# Mutations in a nanobody against a DUF6998 domain-containing protein

The target was a DUF6998 domain-containing protein from Alphaproteobacteria.

Target sequence: MGPDDAFWEDGEWVSWDEIHQQIQYKEWRAKWPNADLSLVPVFEDLISVAEDYFLATGRHLQVYGDIGELYAAITYGIRLHKNFAQGSDGRLGNDHIEVKTIAPMNTKDQTSVKLSGHFNKLLVVNISEEFEISSRMIDRASLPKTSGNILKIRWDDLA

Starting nanobody, numbered sequentially along the chain: AVQLQASGGGFVQPGGSLRLSCAASGFTFSTNAMGWFRQAPGKEREFVSAIIHTLSFTPYADSVKGRFTISRDNSKNTVYLQMNSLRAEDTATYYCAAKRYVYSTRGSEYYWGQGTQVTVSS

The predicted pose of the binder on its target:
Amino acid sequence: MGPDDAFWEDGEWVSWDEIHQQIQYKEWRAKWPNADLSLVPVFEDLISVAEDYFLATGRHLQVYGDIGELYAAITYGIRLHKNFAQGSDGRLGNDHIEVKTIAPMNTKDQTSVKLSGHFNKLLVVNISEEFEISSRMIDRASLPKTSGNILKIRWDDLA
Amino acid sequence: AVQLQASGGGFVQPGGSLRLSCAASGFTFSTNAMGWFRQAPGKEREFVSAIIHTLSFTPYADSVKGRFTISRDNSKNTVYLQMNSLRAEDTATYYCAAKRYVYSTRGSEYYWGQGTQVTVSS
């Protein structure tokens, strides 16, 4: 919180954060009752750095998988495993969730999932070219069968 | 410098509609949130609505929920507030605002536009 949060007497300014925080968290908790709100600041830091880096350099940081996992936690409340090296594995109650992120530079809007993993649900997180995030949860039972270990998932097919 | 230009205010009868626009100008920037606040004569400024583009999340104040709709056109760097079923108590100066998280300071920067007047009167 910086000096820009102070009231401004001549304009009778009310701090954006005071009003916004109350209403935003009420609405967010209503939509996502299990959200881990303690991770929201880390999520905001990471996506802001990723966006700023792209705007400054034209290049993408390799952090969109991590951003997608944080999004899963601050929405569904998926409890993330400590090891991020394999993309995200997490839990939601008795469900084992695989999280796959479609990054902003992915012009085909698709991702791949390894079918050897021990998950019963797949969360696909889509980060648009404008850094807007959306997600869709899919039961593993509803995924198409394939002869290989890798299934390609297109965002538009999940509609 | 980043500037926010609000427009679309005016006079309208109760039950009418107006659409406010807020365009970012100056240096091109991305923001974590854009939104609307309003201040009626003799009252404190109050939150109306915001759109948090990274979360696809659009909170509304209880007093406007169901009547107002916020939307964004990212290609034009512009946020809109569609105000329907307007009431006398919606009379206020409406301010566009933006919030950007700044990594280097670990804080937020706030940008405010000049207000646009909305008057709902018989």
């Amino acid at each position: 919180m910086g000096p820009d949060d102070a009231f401004w007497e001549d304009g009778e300014w009310v701090s954006w954060d005071e009003i916004h925080q109350q209403i935003q968290y009420k609405e967010w908790r209503a939509k996502w009752p299990n959200a881990d709100l303690s991770l929201v600041p880390v999520f905001e830091d990471l996506i802001s750095v990723a966006e700023d880096y792209f705007l400054a350099t034209g290049r993408h940081l390799q952090v969109y998988g991590d951003i997608g996992e944080l999004y899963a936690a601050i929405t569904y409340g998926i409890r993330l495993h400590k090891n991020f090296a394999q993309g995200s594995d997490g839990r939601l109650g008795n469900d084992h969730i695989e999280v796959k992120t479609i990054a902003p530079m992915n012009t085909k809007d698709q991702t791949s999932v390894k079918l050897s993993g021990h998950f019963n649900k797949l969360l696909v997180v889509n980060i648009s070219e404008e850094f807007e995030i959306s997600s869709r949860m899919i039961d593993r039972a509803s995924l198409p069968k394939t002869s290989g270990n890798i299934l390609k998932i297109r965002w538009d097919d999940l509609a | 410098a980043v500037q926010l230009q609000a427009s679309g205010g005016g006079f309208v009868q109760p039950g009418g509609s107006l659409r406010l626009s807020c365009a970012a100008s100056g240096f091109t920037f991305s923001t974590n949130a854009m939104g609307w606040f309003r201040q009626a004569p003799g009252k404190e400024r109050e939150f109306v609505s915001a759109i948090i583009h990274t979360l696809s999340f659009t909170p509304y104040a209880d007093s406007v929920k169901g009547r107002f709709t916020i939307s964004r056109d990212n290609s034009k760097n512009t946020v809109y507030l569609q105000m329907n079923s307007l009431r006398a108590e919606d009379t206020a100066t409406y301010y566009c605002a933006a919030k950007r998280y700044v990594y280097s300071t670990r804080g937020s920067e706030y940008y405010w536009g000049q207000g646009t007047q909305v008057t709902v009167s018989s």

All structures and binding outcomes here were computed predictions, not measurements.

1. The mutant A33I+T54F+L55R was predicted to be harmful relative to the starting design, which remained the template, or best design so far. In that design, Ala33 in CDR1 lay against target Trp16. In CDR2, Thr54 touched target Ile47 and made a backbone hydrogen bond with Ile133, while Leu55 sat among target Trp28, Phe43 and Tyr71. The mutant could not be placed reliably. Added bulk, or a charge among aromatic rings, may have spoiled the fit.

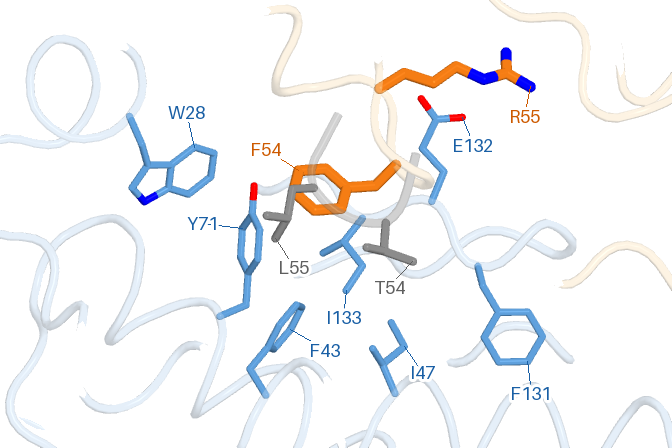
L55R and T54F laid onto the template's pose near target Trp28, Phe43, Ile47 and Tyr71, with old side chains gray, new ones orange and target residues blue. These views use one predicted model apiece and draw its polar contacts as dashes; the discussion ignores those that don't recur across predictions.

2. H53W, in CDR2, was predicted to be harmless but brought no gain, and was not kept. Histidine had touched target Glu130 and hydrogen-bonded to its backbone. Tryptophan instead lay against target Glu132 and paired backbone to backbone with Ile133. Binder Lys76 gained a salt bridge to target Glu132 as binder Ser56 lost its hydrogen bond there, so the changes may have cancelled.

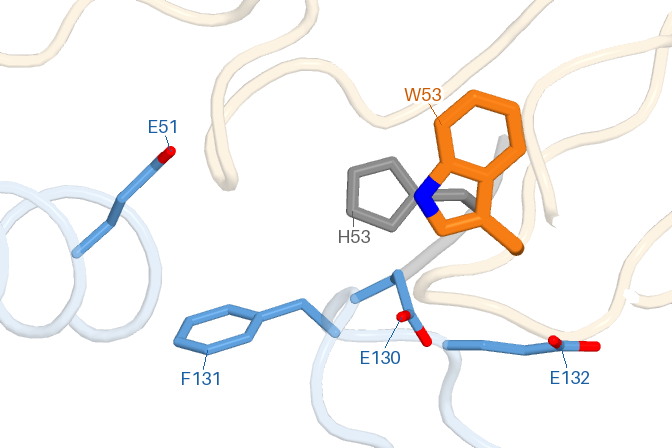
H53W beside target Glu51, Glu130, Phe131 and Glu132.

3. With P59K, in CDR2, predicted binding was weaker, and the template stood. Proline had rested against target Glu27. Lysine might seem a natural partner for that acid, but the model found no dependable arrangement for the complex. Proline's compact ring or its restraint on the backbone may have mattered more than charge.

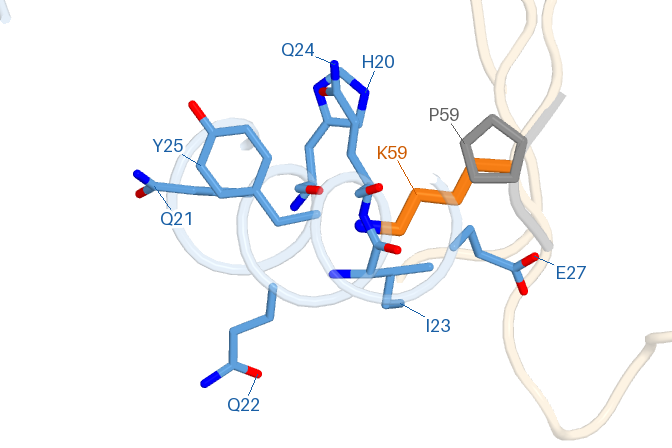
P59K laid onto the template's pose near target Ile23, Gln24 and Glu27.

4. G35M+R100L was inferior by the score and was set aside. Gly35 in CDR1 had only grazed target Trp16, as had Arg100 in CDR3 with target Asp52. The mutant's placement was uncertain, leaving no new contacts to interpret. Methionine may have lacked room, or leucine may have cost an attraction to the acidic surface.

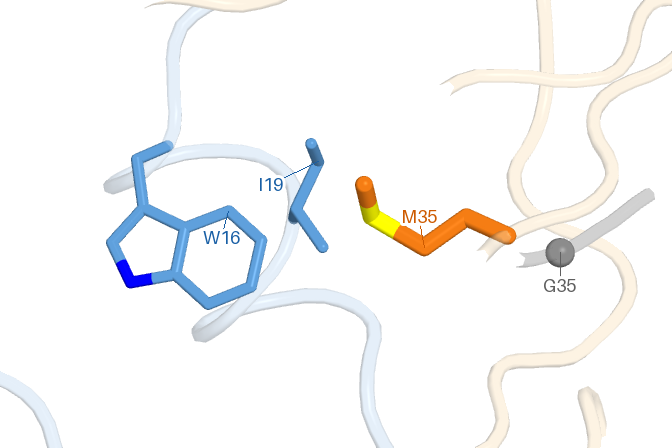
G35M near target Trp16 and Ile19.

5. H53L+Y101N gave a large predicted gain and became the template. Leu53 traded histidine's contacts with target Glu130 for packing against Glu132 and a backbone hydrogen bond with Ile133. In CDR3, Tyr101 had hydrogen-bonded to target Asp45 and touched Ser48; the smaller asparagine bonded to both and met Glu44. The nanobody shifted, and its Thr31 gained a hydrogen bond to target Glu51. Trp53 had made the same contacts as Leu53 without benefit, which hinted at a role for Asn101, but neither mutation was tested alone.

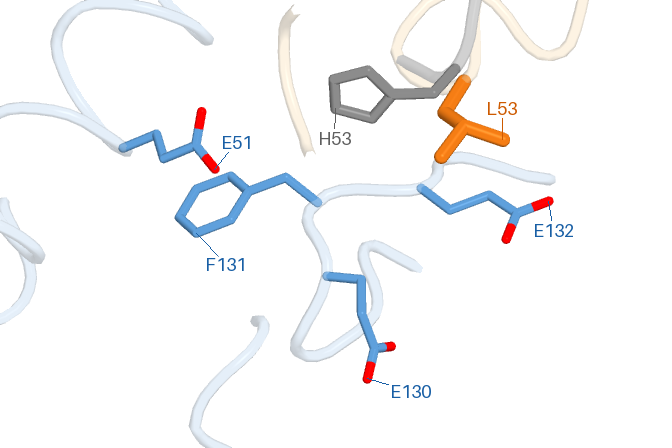
H53L beside target Glu51, Glu130, Phe131 and Glu132.

6. T54L+P59Y was far less likely to bind, by the model, and was dropped. Binder position 54 moved from target Ile47 to Phe43, and position 59 from target Gln24 to Ile19 and Ile23. These hydrophobic pairings looked reasonable, but the nanobody moved, losing the hydrogen bonds from its Ser30 and Thr31 to target Glu130 and Glu51, respectively. The larger CDR2 side chains may have levered CDR1 out of place.

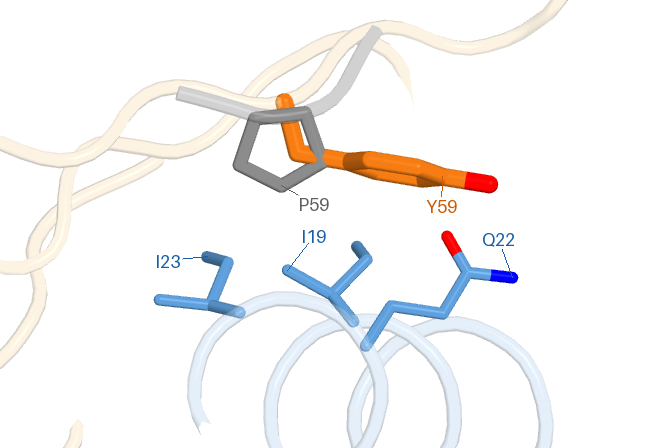
P59Y near target Ile19, Gln22 and Ile23, with the old binder laid onto the new pose.

7. Y110R, in CDR3, left predicted binding about the same, so the template kept its tyrosine. That residue had scarcely reached target Asp17, whereas arginine formed a salt bridge with it and lay against Trp16. Binder Arg100 also gained a salt bridge to target Glu51, while binder Ser30 lost its bond to the backbone of target Glu130. Exposed salt bridges often yield little because water competes for the charges, which may have applied here.

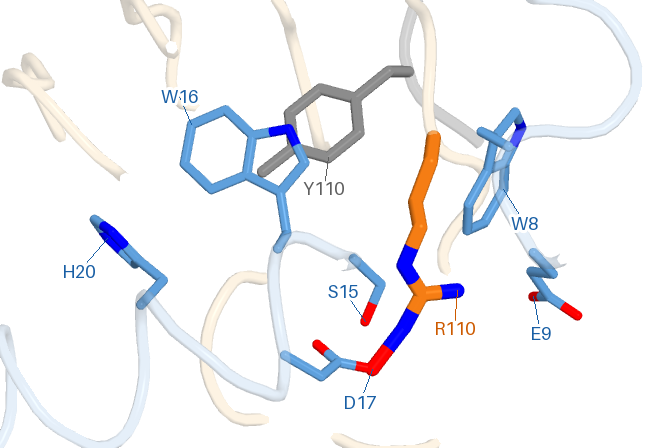
Y110R near target Trp16, Asp17 and His20.

8. T28I, in CDR1, was predicted to be helpful and was carried forward. Threonine had brushed target Glu51 and Leu55, and isoleucine made no consistent contact at all. The nanobody settled differently, however, bringing its Phe27, Ser30 and Thr54 against target Leu55, Phe131 and Phe43, respectively, while its Tyr103 lost a hydrogen bond to target Gln24. The benefit was probably indirect, perhaps arising from the shape of the loop.

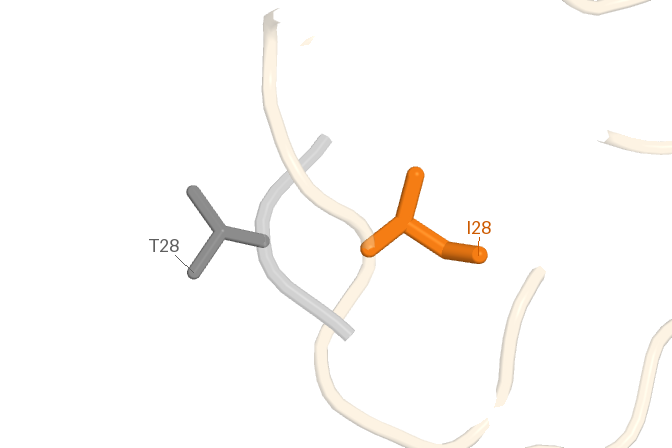
T28I with the old binder laid onto the new pose and no target residue close enough to draw.

9. N101D+R106T, both in CDR3, produced a large predicted loss and was discarded. Asp101 preserved asparagine's contacts with target Glu44 and Ser48 but put a negative charge beside Glu44 and Asp45. Arg106 had formed a salt bridge with target Asp45, whereas threonine found no lasting partner. The pose shifted, and hydrogen bonds from CDR1 and CDR2 were lost. Both mutations made the loop more negative beside an acidic helix, so poorer charge matching was a likely cause.

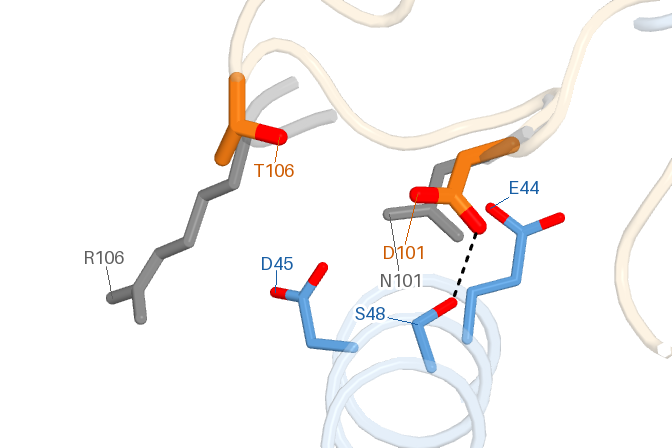
N101D and R106T near target Glu44, Asp45 and Ser48.

10. S30D+L53N+Y110W was far inferior by the score, leaving the template unchanged. Ser30 in CDR1 had contacted target Glu51, Glu130 and Phe131; Leu53 had met target Glu132 and Ile133; and Tyr110 had touched target Glu12. No trustworthy complex emerged for the mutant. An aspartate among glutamates was a plausible liability, but its effect could not be separated from those of the more polar Asn53 and bulkier Trp110.

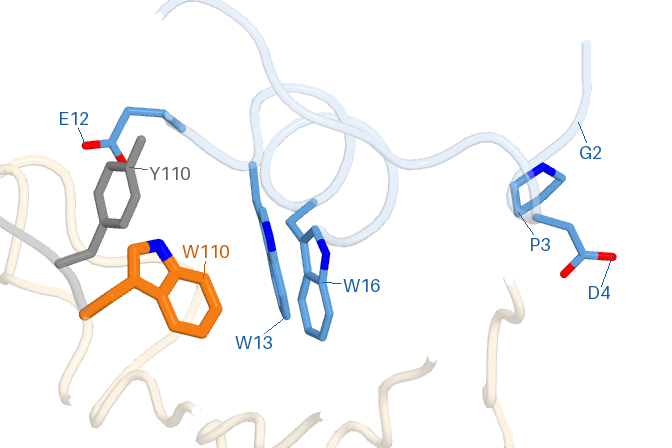
Y110W near target Asp4, Glu12, Trp13 and Trp16.

11. K99R+V102L+Y110R, all in CDR3, was superior by the score and became the template. Arg99 lay against target Trp16, as lysine had. Leu102 exchanged valine's contact with target Ile19 for Trp16, keeping its backbone hydrogen bonds to His20 and Glu44. Position 110 moved from target Glu12 to Phe7. Binder Ala97 and Tyr103 gained contacts with target Trp16 and Pro41, respectively, although CDR1 lost some packing. Fuller enclosure of the tryptophan may have helped, but no single mutation could be credited, and Y110R alone had been neutral on an earlier template.

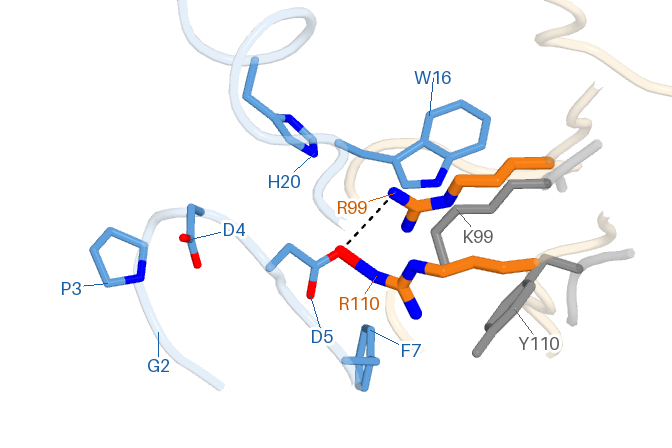
Y110R and K99R near target Asp5, Phe7, Trp16 and His20.

12. S30Y+A33M, both in CDR1, was predicted to be very harmful and was not adopted. Tyr30 reached target Phe43, Ile47 and Ile133 and kept the backbone hydrogen bond to Glu51, but lost serine's side-chain bond to that acid. Met33 pressed against target Trp16, which alanine had hardly reached, and binder Tyr103 lost contact with target Ile23. The extra hydrophobic contact may have come with crowding or too high a cost in hydrogen bonding.

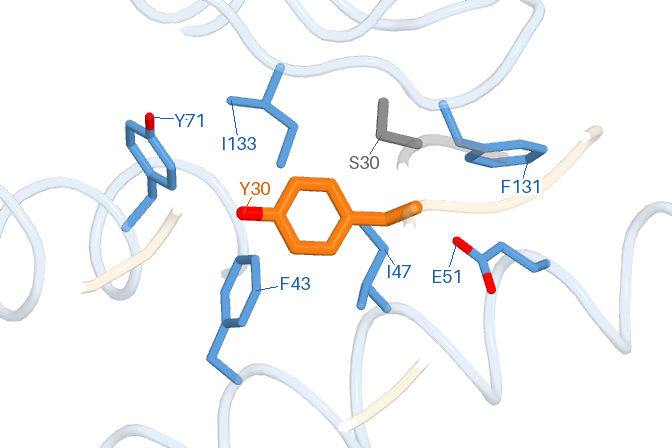
S30Y near target Phe43, Ile47, Glu51 and Ile133, with the old binder laid onto the new pose.

13. Predicted binding was much weaker with L102M, so leucine stayed. Methionine still touched target Trp16 and kept the backbone hydrogen bond to Glu44, but the bond to His20 gave way to simple packing. The nanobody shifted, its framework Phe47 changing partners and its CDR2 Phe57 leaving target Gln22 and Ile23. A branched side chain such as leucine or valine may have seated this loop better than the longer, flexible methionine.

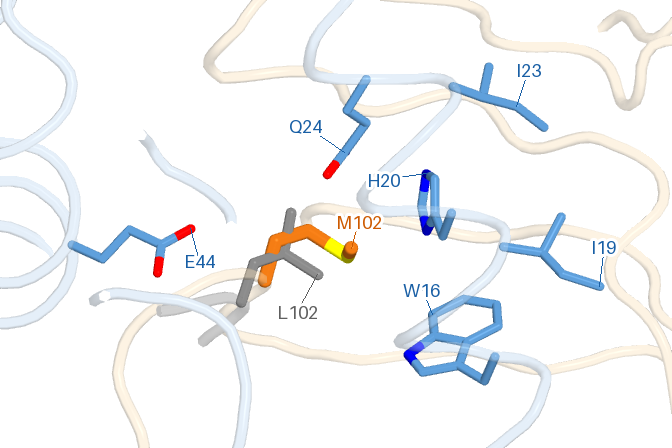
L102M among target Trp16, Ile19, His20 and Glu44.

14. T54F+S104L was also a large predicted loss and was not retained. Phe54 touched the same target residues as threonine, Phe43 and Ile47, but neighbouring Leu53 lost its backbone pairing with target Ile133. In CDR3, Ser104 had hydrogen-bonded to target Glu44 through its backbone and to Asp45 through its hydroxyl; leucine held neither contact. Binder Leu102 also left target Trp16. Either the added ring or the missing hydroxyl could have been responsible.

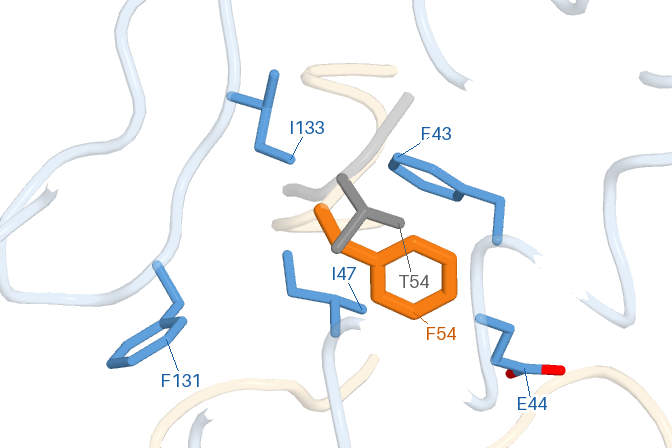
T54F near target Phe43, Ile47, Phe131 and Ile133.

15. R99M made the nanobody much less likely to bind, by the model, and arginine was kept. Unlike arginine, methionine had no stable contact with target Trp16. The pose changed, with binder Phe47 leaving target Glu18 and Ile19, and new contacts elsewhere evidently did not compensate. Since lysine and arginine had both lain against the tryptophan, a long, positive side chain seemed to suit this site, perhaps through attraction between a cation and an aromatic ring.

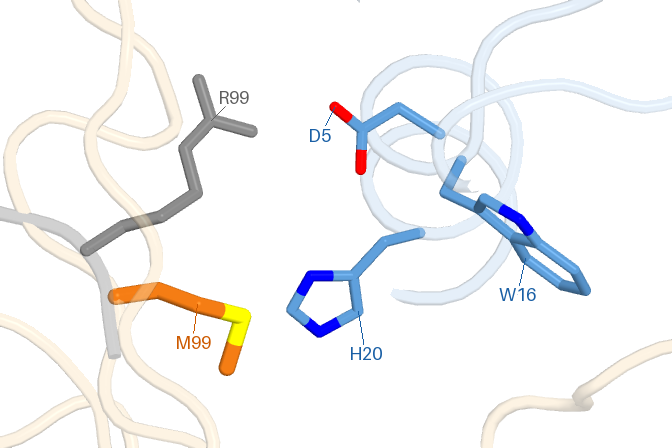
R99M near target Asp5, Trp16 and His20.

16. R110D was predicted to be strongly harmful, and the template stood. Arginine had rested on target Phe7, whereas aspartate only skimmed Trp16. Binder Phe27 and Phe29 regained contacts with the target, without offsetting the loss. The target's sequence around Phe7 is rich in acids, so repulsion could explain why aspartate fared poorly where tyrosine and arginine had been comparable.

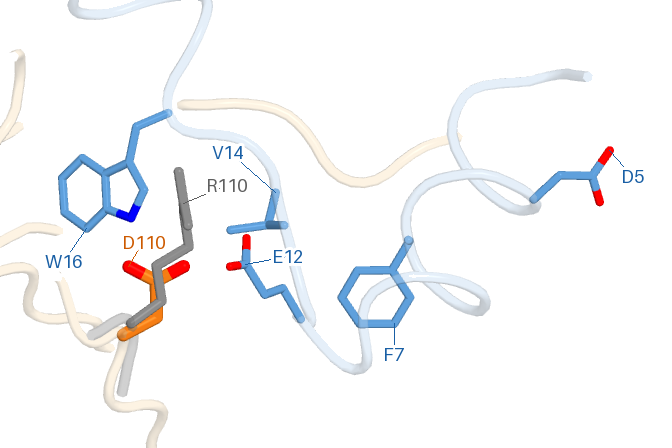
R110D near target Asp5, Phe7, Glu12 and Trp16.

The best design overall was mutant 11, which carried T28I+H53L+K99R+Y101N+V102L+Y110R. It was far superior to the start by the score, and its interface was modelled with confidence.

Final sequence: AVQLQASGGGFVQPGGSLRLSCAASGFIFSTNAMGWFRQAPGKEREFVSAIILTLSFTPYADSVKGRFTISRDNSKNTVYLQMNSLRAEDTATYYCAARRNLYSTRGSERYWGQGTQVTVSS

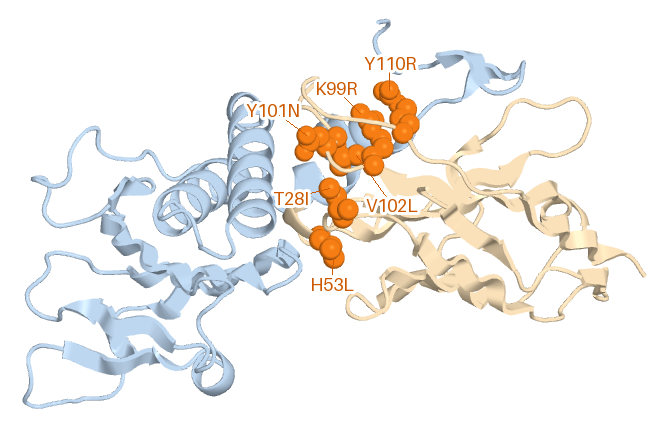
The whole final complex, with the target pale blue, the binder pale orange and side chains that differ from the start as orange spheres.

Overall, the predictions favored a binder that surrounded target Trp16 with framework aromatics Phe37 and Trp112, small Ala97, a long, positive residue at 99 and branched leucine at 102. Along the target's acidic helix, from Glu44 to Asp52, they favored small, neutral hydrogen-bonding residues at binder positions 30, 101 and 104, with Arg100 supplying salt bridges. In CDR2, the preferred design paired the backbone of Leu53 with target Ile133, fitted compact Thr54 against target Phe43 and Ile47, and set hydrophobic Leu55 and Phe57 against target Trp28. Isoleucine was preferred at binder position 28 and proline at 59, while arginine or tyrosine suited 110.

The clearest things to avoid, by these predictions, were methionine at 99 or 102, lysine at 59 and a negative charge at 110. Acids at 30 or 101 and bulkier residues at 30, 33, 35, 54 or 104 were also disfavored, though only in combined mutants, so their individual effects remained uncertain.